# Tuning a minibinder against a PTS EIIA domain

The target is a PTS EIIA type-1 domain-containing protein from Enterococcaceae, a member of a family that relays phosphate during bacterial sugar uptake.

Target sequence: MFSLFKKKKAALHSPTTGTLIPLSKVSDPVFAEGMMGPGVAIEPSIAEIYSPVEGTITTVFPTKHAIGIKSKNGKEILLHIGIDTVELNGEGFDIQVKEGDKVSPDTLLVRVDHSLLKAKGKASTLMVLFPEEKDLPSVQERSVSAKEEIFSLD

The starting binder is a helical miniprotein of 87 residues: MVPAKIKRLILFAYEIARLPPSEREELRRYLKREMRKVSKELGEFELTEEFLEDLKRARESAEEFRKFLEKILEDPALRGAFEDFLE

A model of the two together, with the target as the first chain:
């Protein structure tokens, strides 16, 4: 029997365990008002951050607080970890990947020392941003587990 | 639509502009290198003192950040000023 090749459906997976919230509720208006594109946010409860998609790392900021990913279906994604966390200059971020690495929702990208961020007065809010998209499905506040599918990217 | 590689470099420039100069020197070198890669695609950027002050204020308001983004993308002189920021 010939079976048609079924491509994996492109989906956004939660990069961490925590509380999924609409991006509009993030305290920083640059992100909340969509200046970096639409997206979602997660208030993390664990240190681990995984890739939200299958794709390739396009950049790791030298301060390690943000990571660029291009998904297999061509979506550009920016993971921004925390608010004002550029000021930490990499402290608290144990990066596990480099530009050019292929990734999937099972791939650990970075471990974050949330206690250190809190001690430095930084929110740990994780933002998953789509700089080249106009719209994304709406989300409601809810608990999510790392790697859990949030919505389709088709 | 503004390309993602441009948006993230503008965001990074915005974020580091608030750091003390001594803390941002290596980050400015990184930005300069990355902007040169992109400039072959979108032209030269320049950062004037006015532009740097606008970046520092834009943190207070998404409207001010939107204005910065528009200035960079629509004004070749401001694009060139972005490169001078890296000097």
């Amino acid at each position: 029997m010939f079976s048609l090749f079924k491509k994996k459906k492109a989906a956004l997976h939660s990069p961490t365990t925590g509380t999924l919230i609409p991006l509009s509720k993030v305290s920083d208006p640059v992100f909340a008002e969509g200046m970096m594109g639409p997206g979602v946010a997660i208030e993390p409860s664990i240190a681990e951050i995984y890739s939200p998609v299958e794709g390739t790392i396009t950049t790791v900021f030298p301060t390690k607080h943000a990571i660029g990913i291009k998904s297999k279906n061509g979506k550009e994604i920016l993971l921004h970890i925390g608010i004002d966390t550029v000021e930490l200059n990499g402290e608290g971020f144990d990066i596990q990947v480099k530009e050019g690495d292929k990734v999937s929702p099972d791939t650990l990208l970075v471990r974050v020392d949330h206690s250190l961020l809190k001690a430095k007065g930084k929110a740990s809010t994780l933002m998953v941003l789509f700089p080249e998209e106009k719209d994304l499905p709406s989300v409601q506040e809810r608990s999510v587990s790392a790697k859990e599918e949030i919505f389709s990217l088709d | 639509m503004v390309p993602a590689k441009i948006k993230r470099l503008i965001l990074f420039a915005y974020e580091i502009a608030r750091l003390p100069p001594s803390e941002r020197e290596e980050l400015r070198r990184y930005l300069k290198r990355e902007m040169r890669k992109v400039s072959k695609e979108l032209g030269e950027f320049e950062l004037t003192e006015e532009f740097l002050e606008d970046l520092k204020r834009a943190r207070e308001s998404a409207e001010e950040f939107r204005k910065f983004l528009e200035k960079i993308l629509e004004d070749p002189a401001l694009r060139g000023a972005f490169e001078d920021f890296l000097e």

The site on the target combines a hydrophobic patch (V30, F31, M35, M36, F61 and L78) with the histidines H65 and H80. Acidic residues, including D28, E76, D84, E87 and E132, also line it. The binder lays helix 1 across this surface, with support from helices 2, 4 and 5.

All structures and binding effects here are model predictions, so experiments could show something different. Each step mutates the template, meaning the best design so far, and is compared with it.

## Step 1: R8→W

With R8→W, the design is predicted to bind about as well as the template. R8, in binder helix 1, rests against target T59, F61 and L78. Tryptophan keeps T59 and L78 but loses F61, so the large ring finds no new partner. The mutation is not kept.

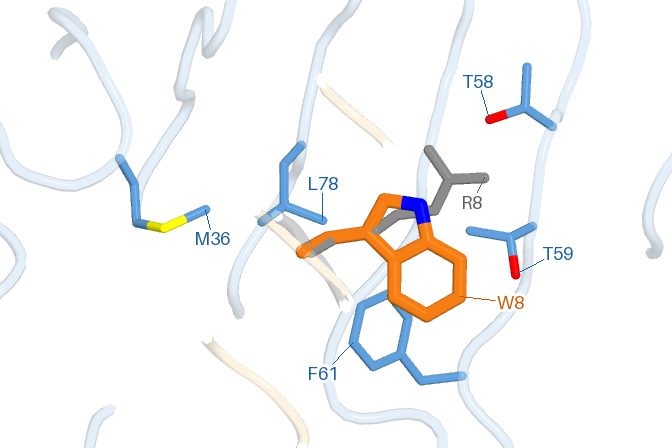
R8→W, with the old side chain in gray, the new one in orange, and target M36, T58, T59, F61 and L78 in blue. Throughout, dashed lines are the polar contacts of just the one model drawn; the text follows the consensus of the predictions, so the two can differ.

## Step 2: L11→Y

The L11→Y variant is expected to be a weaker binder. L11 lies in helix 1 against target F31 and M36, and tyrosine retains these while also reaching V30. Its bulk or its polar hydroxyl probably suits this hydrophobic spot poorly, despite the added contact. Leucine stays.

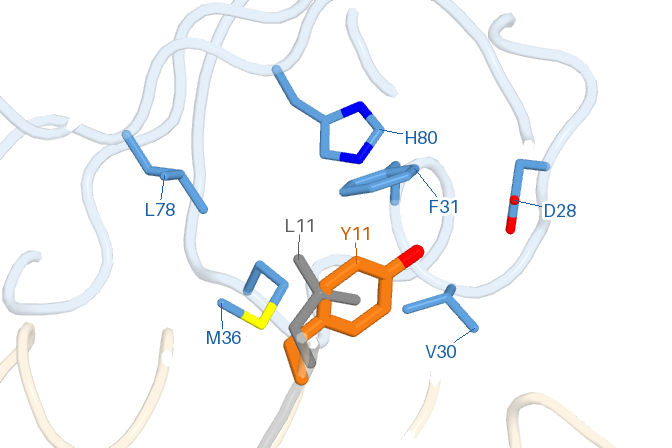
L11→Y among target D28, V30, F31, M36, L78 and H80.

## Step 3: Y14→W + L27→Y + R66→T

Y14→W + L27→Y + R66→T leaves predicted binding essentially unchanged. In helix 1, W14 keeps target V30 and adds M35. In helix 2, Y27 remains against target P62 and T63 and forms a hydrogen bond to N89. In helix 5, T66 gives up the contact that arginine made with target M35. Gains and losses may cancel, or each may matter little. None of these mutations is carried forward.

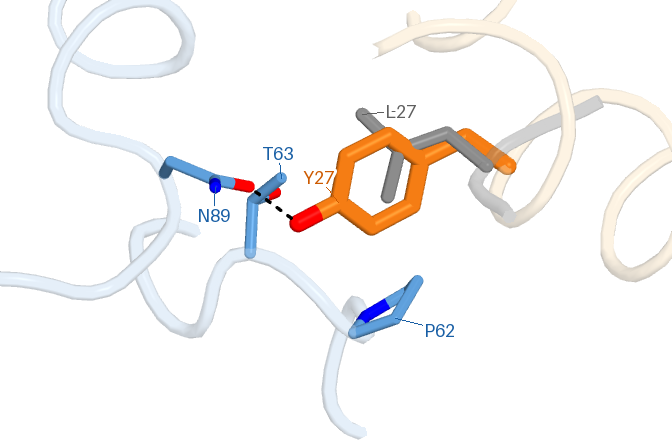
L27→Y beside target P62, T63 and N89.

## Step 4: L11→A + Y14→E + R18→F

The design carrying L11→A + Y14→E + R18→F is predicted to bind far worse. In the template, L11 meets target F31 and M36, Y14 covers target V30, and R18, in the loop after helix 1, forms salt bridges with target D84 and E87.

The variant cannot be placed reliably on the target, so its contacts are unknown. Plausibly, alanine removes hydrophobic surface, glutamate brings negative charge toward an acidic site, and phenylalanine forfeits the salt bridges. Their separate effects cannot be told apart, and the template stands.

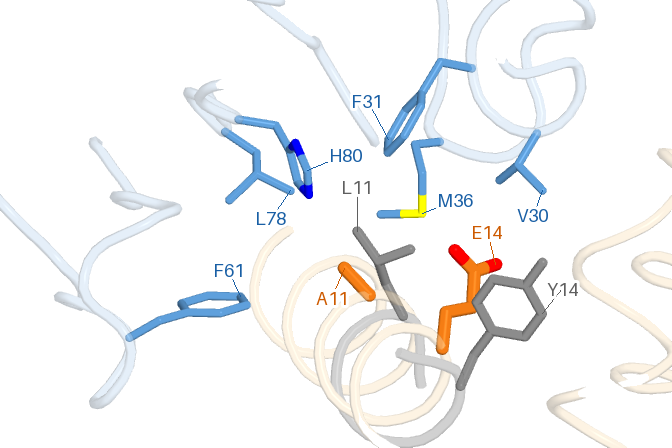
L11→A + Y14→E, with the variant laid onto the template's pose near target V30, F31, M36, F61, L78 and H80.

## Step 5: M1→K

M1→K makes no appreciable difference to predicted binding. The binder's N-terminal methionine lies against target E132 and K134. Lysine touches E132 and hydrogen-bonds to its backbone, but leaves K134. Elsewhere, binder A62 and F65 lose target P29 and V30, respectively. The new bond brings no net benefit, and M1 remains.

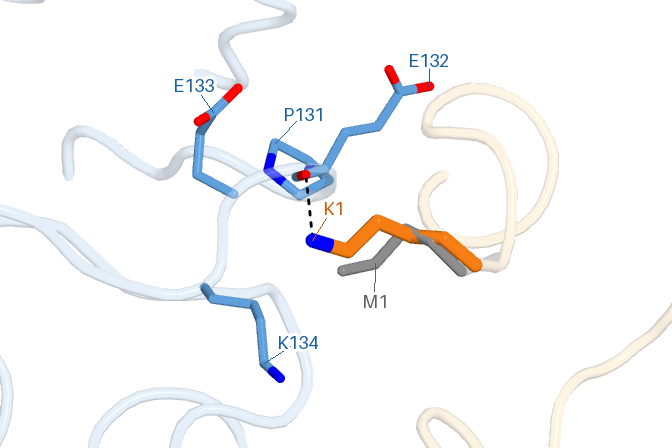
M1→K next to target P131, E132, E133 and K134.

## Step 6: R66→Y

The R66→Y variant is expected to match the template in binding strength. Arginine in helix 5 leans on target M35, whereas tyrosine finds no lasting partner. Binder A62 gains a backbone hydrogen bond to target E33 but loses P29, and binder F65 loses target V30. The contact made by R66 appears dispensable, but the mutation is not adopted.

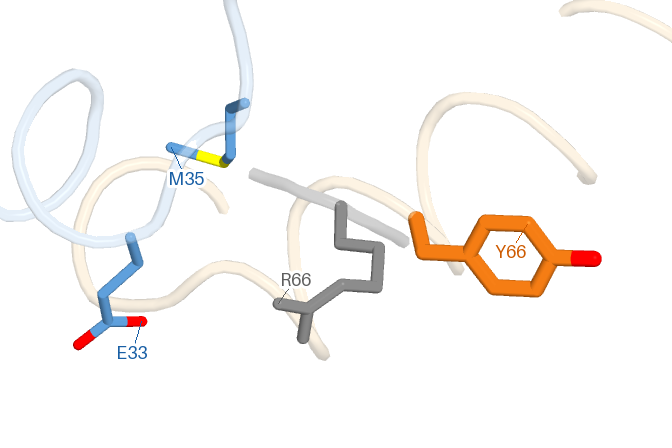
R66→Y near target E33 and M35.

## Step 7: A62→E

Predicted binding holds level with A62→E. The small alanine in helix 5 fits against target P29 and E33, while glutamate makes no persistent contact. Meanwhile, binder F12 picks up target V86. Position 62 seems to contribute little, and the template is unchanged.

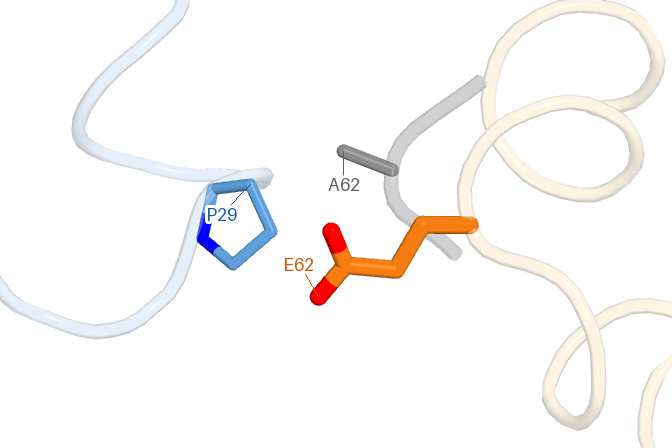
A62→E near target P29, with the old binder laid onto the new pose.

## Step 8: F12→Y + R59→K + F65→L

Together, F12→Y + R59→K + F65→L give a design predicted to bind about the same. Y12 in helix 1 preserves the ring's contacts with target F61, P62 and H65 and adds a hydrogen bond to T63. K59 in helix 4 loses arginine's salt bridges to target D28 and D84. In helix 5, L65 lets go of target V30 and M35, and A62 loses target P29. The new bond might offset these losses, but no variant tests it alone. The set is not kept.

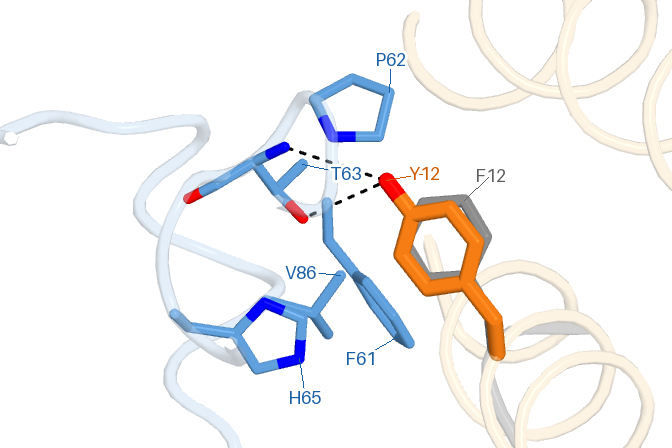
F12→Y with target F61, P62, T63, H65 and V86.

## Step 9: L52→F

The L52→F variant is expected to be a stronger binder. Neither leucine nor phenylalanine at this helix 4 position holds a contact with the target. Elsewhere, binder F12 loses target H65 and binder A62 loses target P29, so the contacts do not explain the gain. The larger side chain may improve packing within the binder itself. This variant becomes the template.

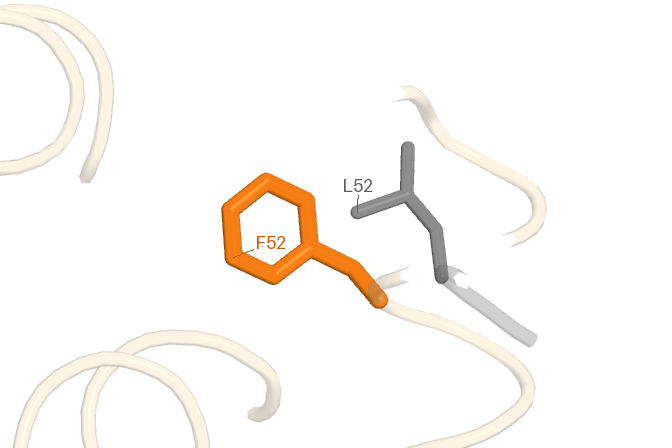
L52→F, with no target residue close enough to be drawn.

## Step 10: M1→V

With M1→V, binding is predicted to be neither better nor worse. Valine still touches target E132 but lacks methionine's contact with K134. Taken with the lysine in step 5, this suggests that the binder's first position tolerates quite different side chains. Methionine is retained.

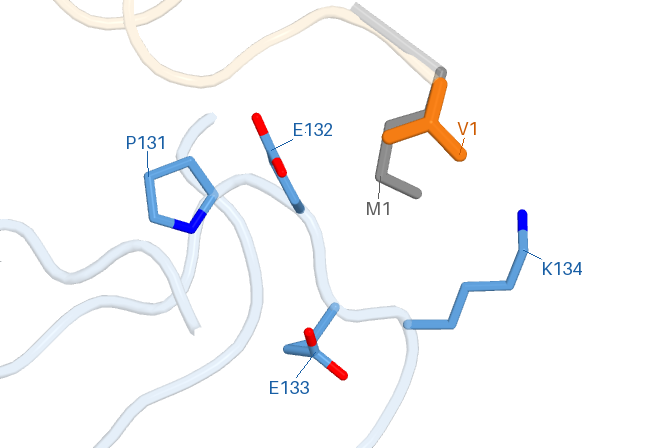
M1→V alongside target P131, E132, E133 and K134.

## Step 11: E15→D + S22→E + F85→W

The design carrying E15→D + S22→E + F85→W is predicted to bind better. In helix 1, the shorter D15 preserves glutamate's hydrogen bonds to target H65 and H80 and its contact with V86. Position 22 in helix 2 has no stable target contact before or after. In helix 6, where phenylalanine had no regular partner, W85 rests on target M36 and hydrogen-bonds to the backbone of M35, something its indole NH makes possible.

Binder L11 also gains target L78 and H80, and binder Y14 gains target D28, while binder K7 leaves target M36. A shorter acid may let helix 1 settle closer, and tryptophan may add an anchor, but neither effect is isolated. All three mutations enter the template.

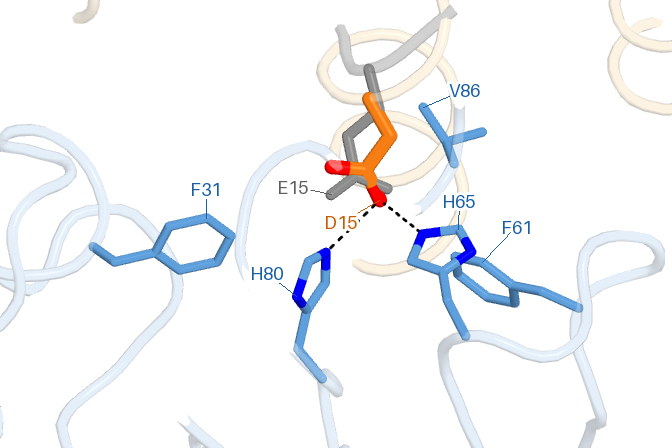
E15→D among target F31, F61, H65, H80 and V86.

## Step 12: F65→I

F65→I is expected to give a weaker binder. The phenylalanine in helix 5 spreads over target V30, M35 and M36, whereas isoleucine only grazes E33 and M35. Binder Y14 loses target M36 and binder A62 loses target M35, although binder K7 regains M36. Aromatic rings pair well with methionine, and a compact, branched side chain probably cannot cover the same surface. F65 stays.

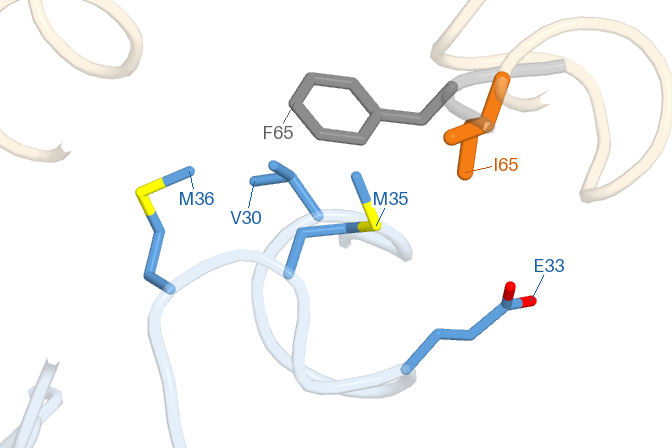
F65→I facing target V30, E33, M35 and M36.

## Step 13: K40→P

No real change in binding is predicted for K40→P. Position 40 is in binder helix 3, and neither residue engages the target. Proline often disrupts helices, but any such cost does not show in this outcome. The template keeps lysine.

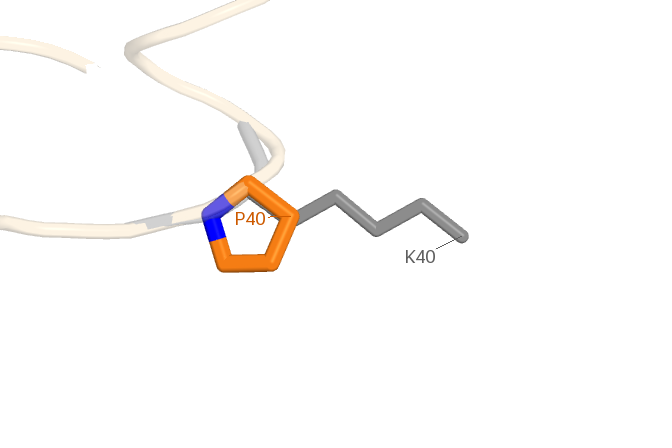
K40→P, with no target residue near enough to appear.

## Step 14: E60→Q + A62→G + A81→P

The E60→Q + A62→G + A81→P variant is expected to bind much like the template. Position 60 in helix 4 only brushes target P29, as either acid or amide. G62 trades alanine's packing against target E33 and M35 for a backbone hydrogen bond to E33. Position 81 in helix 6 stays out of the interface. These positions appear tolerant, and the mutations are not carried forward.

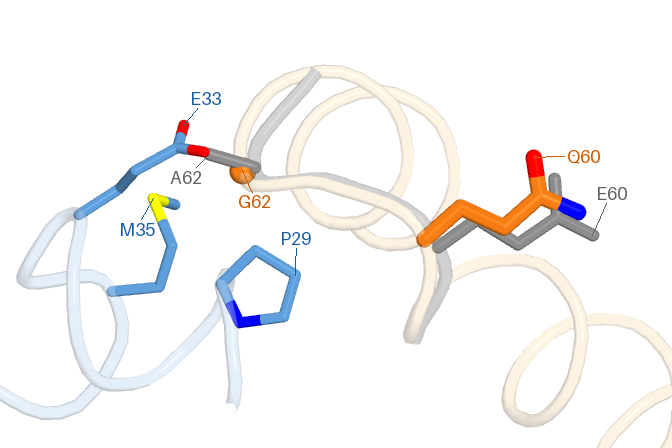
E60→Q + A62→G near target P29, E33 and M35.

## Step 15: F65→L

With F65→L alone, the design is predicted to bind worse. Leucine keeps target V30 and M35 but does not reach M36. As in step 12, binder Y14 and A62 lose target M36 and M35, respectively, while binder K7 regains M36.

Both aliphatic replacements fall short on this template, which suggests that the ring's breadth matters. The same mutation was part of a neutral set in step 8, where its companions or the earlier template may have hidden the cost. Phenylalanine is retained.

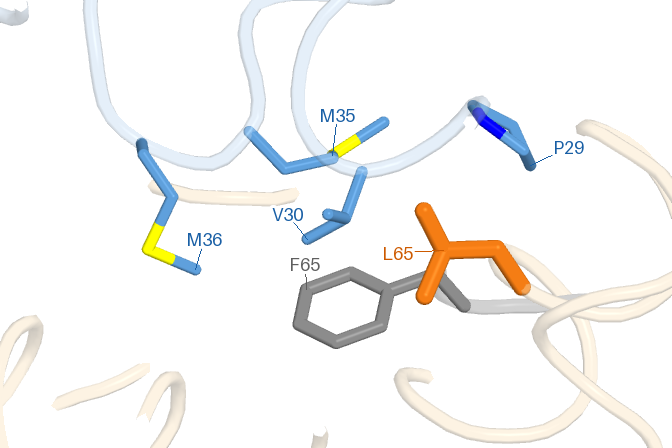
F65→L beside target P29, V30, M35 and M36.

## Step 16: D15→L

The D15→L variant is expected to be a far weaker binder. Leucine still touches target H65 and V86, but cannot hydrogen-bond to either histidine and loses H80 altogether. Binder L11 also loses target H80, and target M36 contacts binder K7 instead of Y14. Since leucine and aspartate have similar shapes, the likely cause is the loss of a polar partner for the histidines. D15 stays.

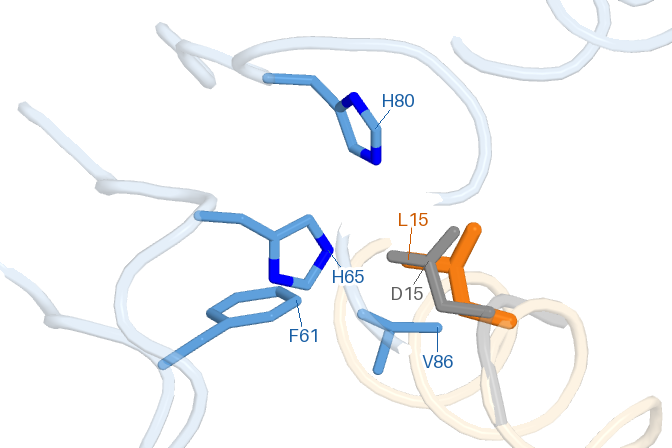
D15→L with target F61, H65, H80 and V86.

## The resulting design

The best design overall is the template from step 11, which carries E15→D + S22→E + L52→F + F85→W. It is predicted to bind far better than the starting design, and its interface is modelled with confidence.

Final sequence: MVPAKIKRLILFAYDIARLPPEEREELRRYLKREMRKVSKELGEFELTEEFFEDLKRARESAEEFRKFLEKILEDPALRGAFEDWLE

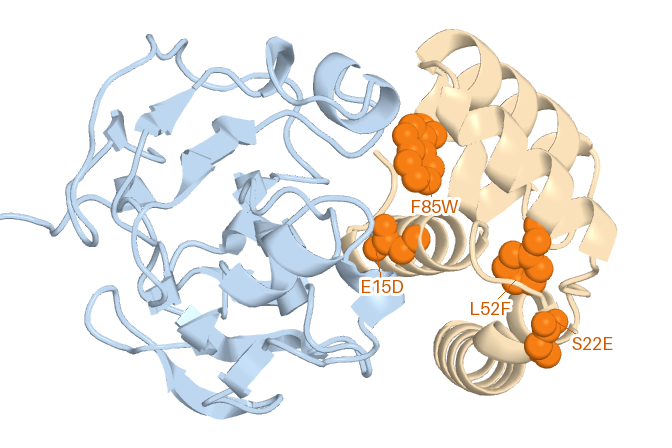
The whole final complex, with the target in pale blue, the binder in pale orange, and the side chains that differ from the start as orange spheres.

## What this target wants from a binder

The predictions favor a helix that offers an acid to target H65 and H80 and hydrophobic side chains to the surface around them. At binder position 15, aspartate and glutamate both make the hydrogen bonds, with aspartate present in the best design. Leucine suits position 11, against target F31, M36, L78 and H80. Binder F12 and Y14 add aromatic packing and R18 pairs with target D84 and E87, though none of these three is tested alone.

Around target M35 and M36, the predictions favor phenylalanine at binder position 65 and, less certainly, tryptophan at 85. Away from the interface, they prefer phenylalanine to leucine at 52. Binder positions 1, 8, 40, 62 and 66 accept the replacements tried without predicted gain.

The changes to avoid, by these predictions, are leucine in place of the acid at 15, tyrosine at 11, a smaller aliphatic residue at 65, and removing L11, Y14 and R18 together.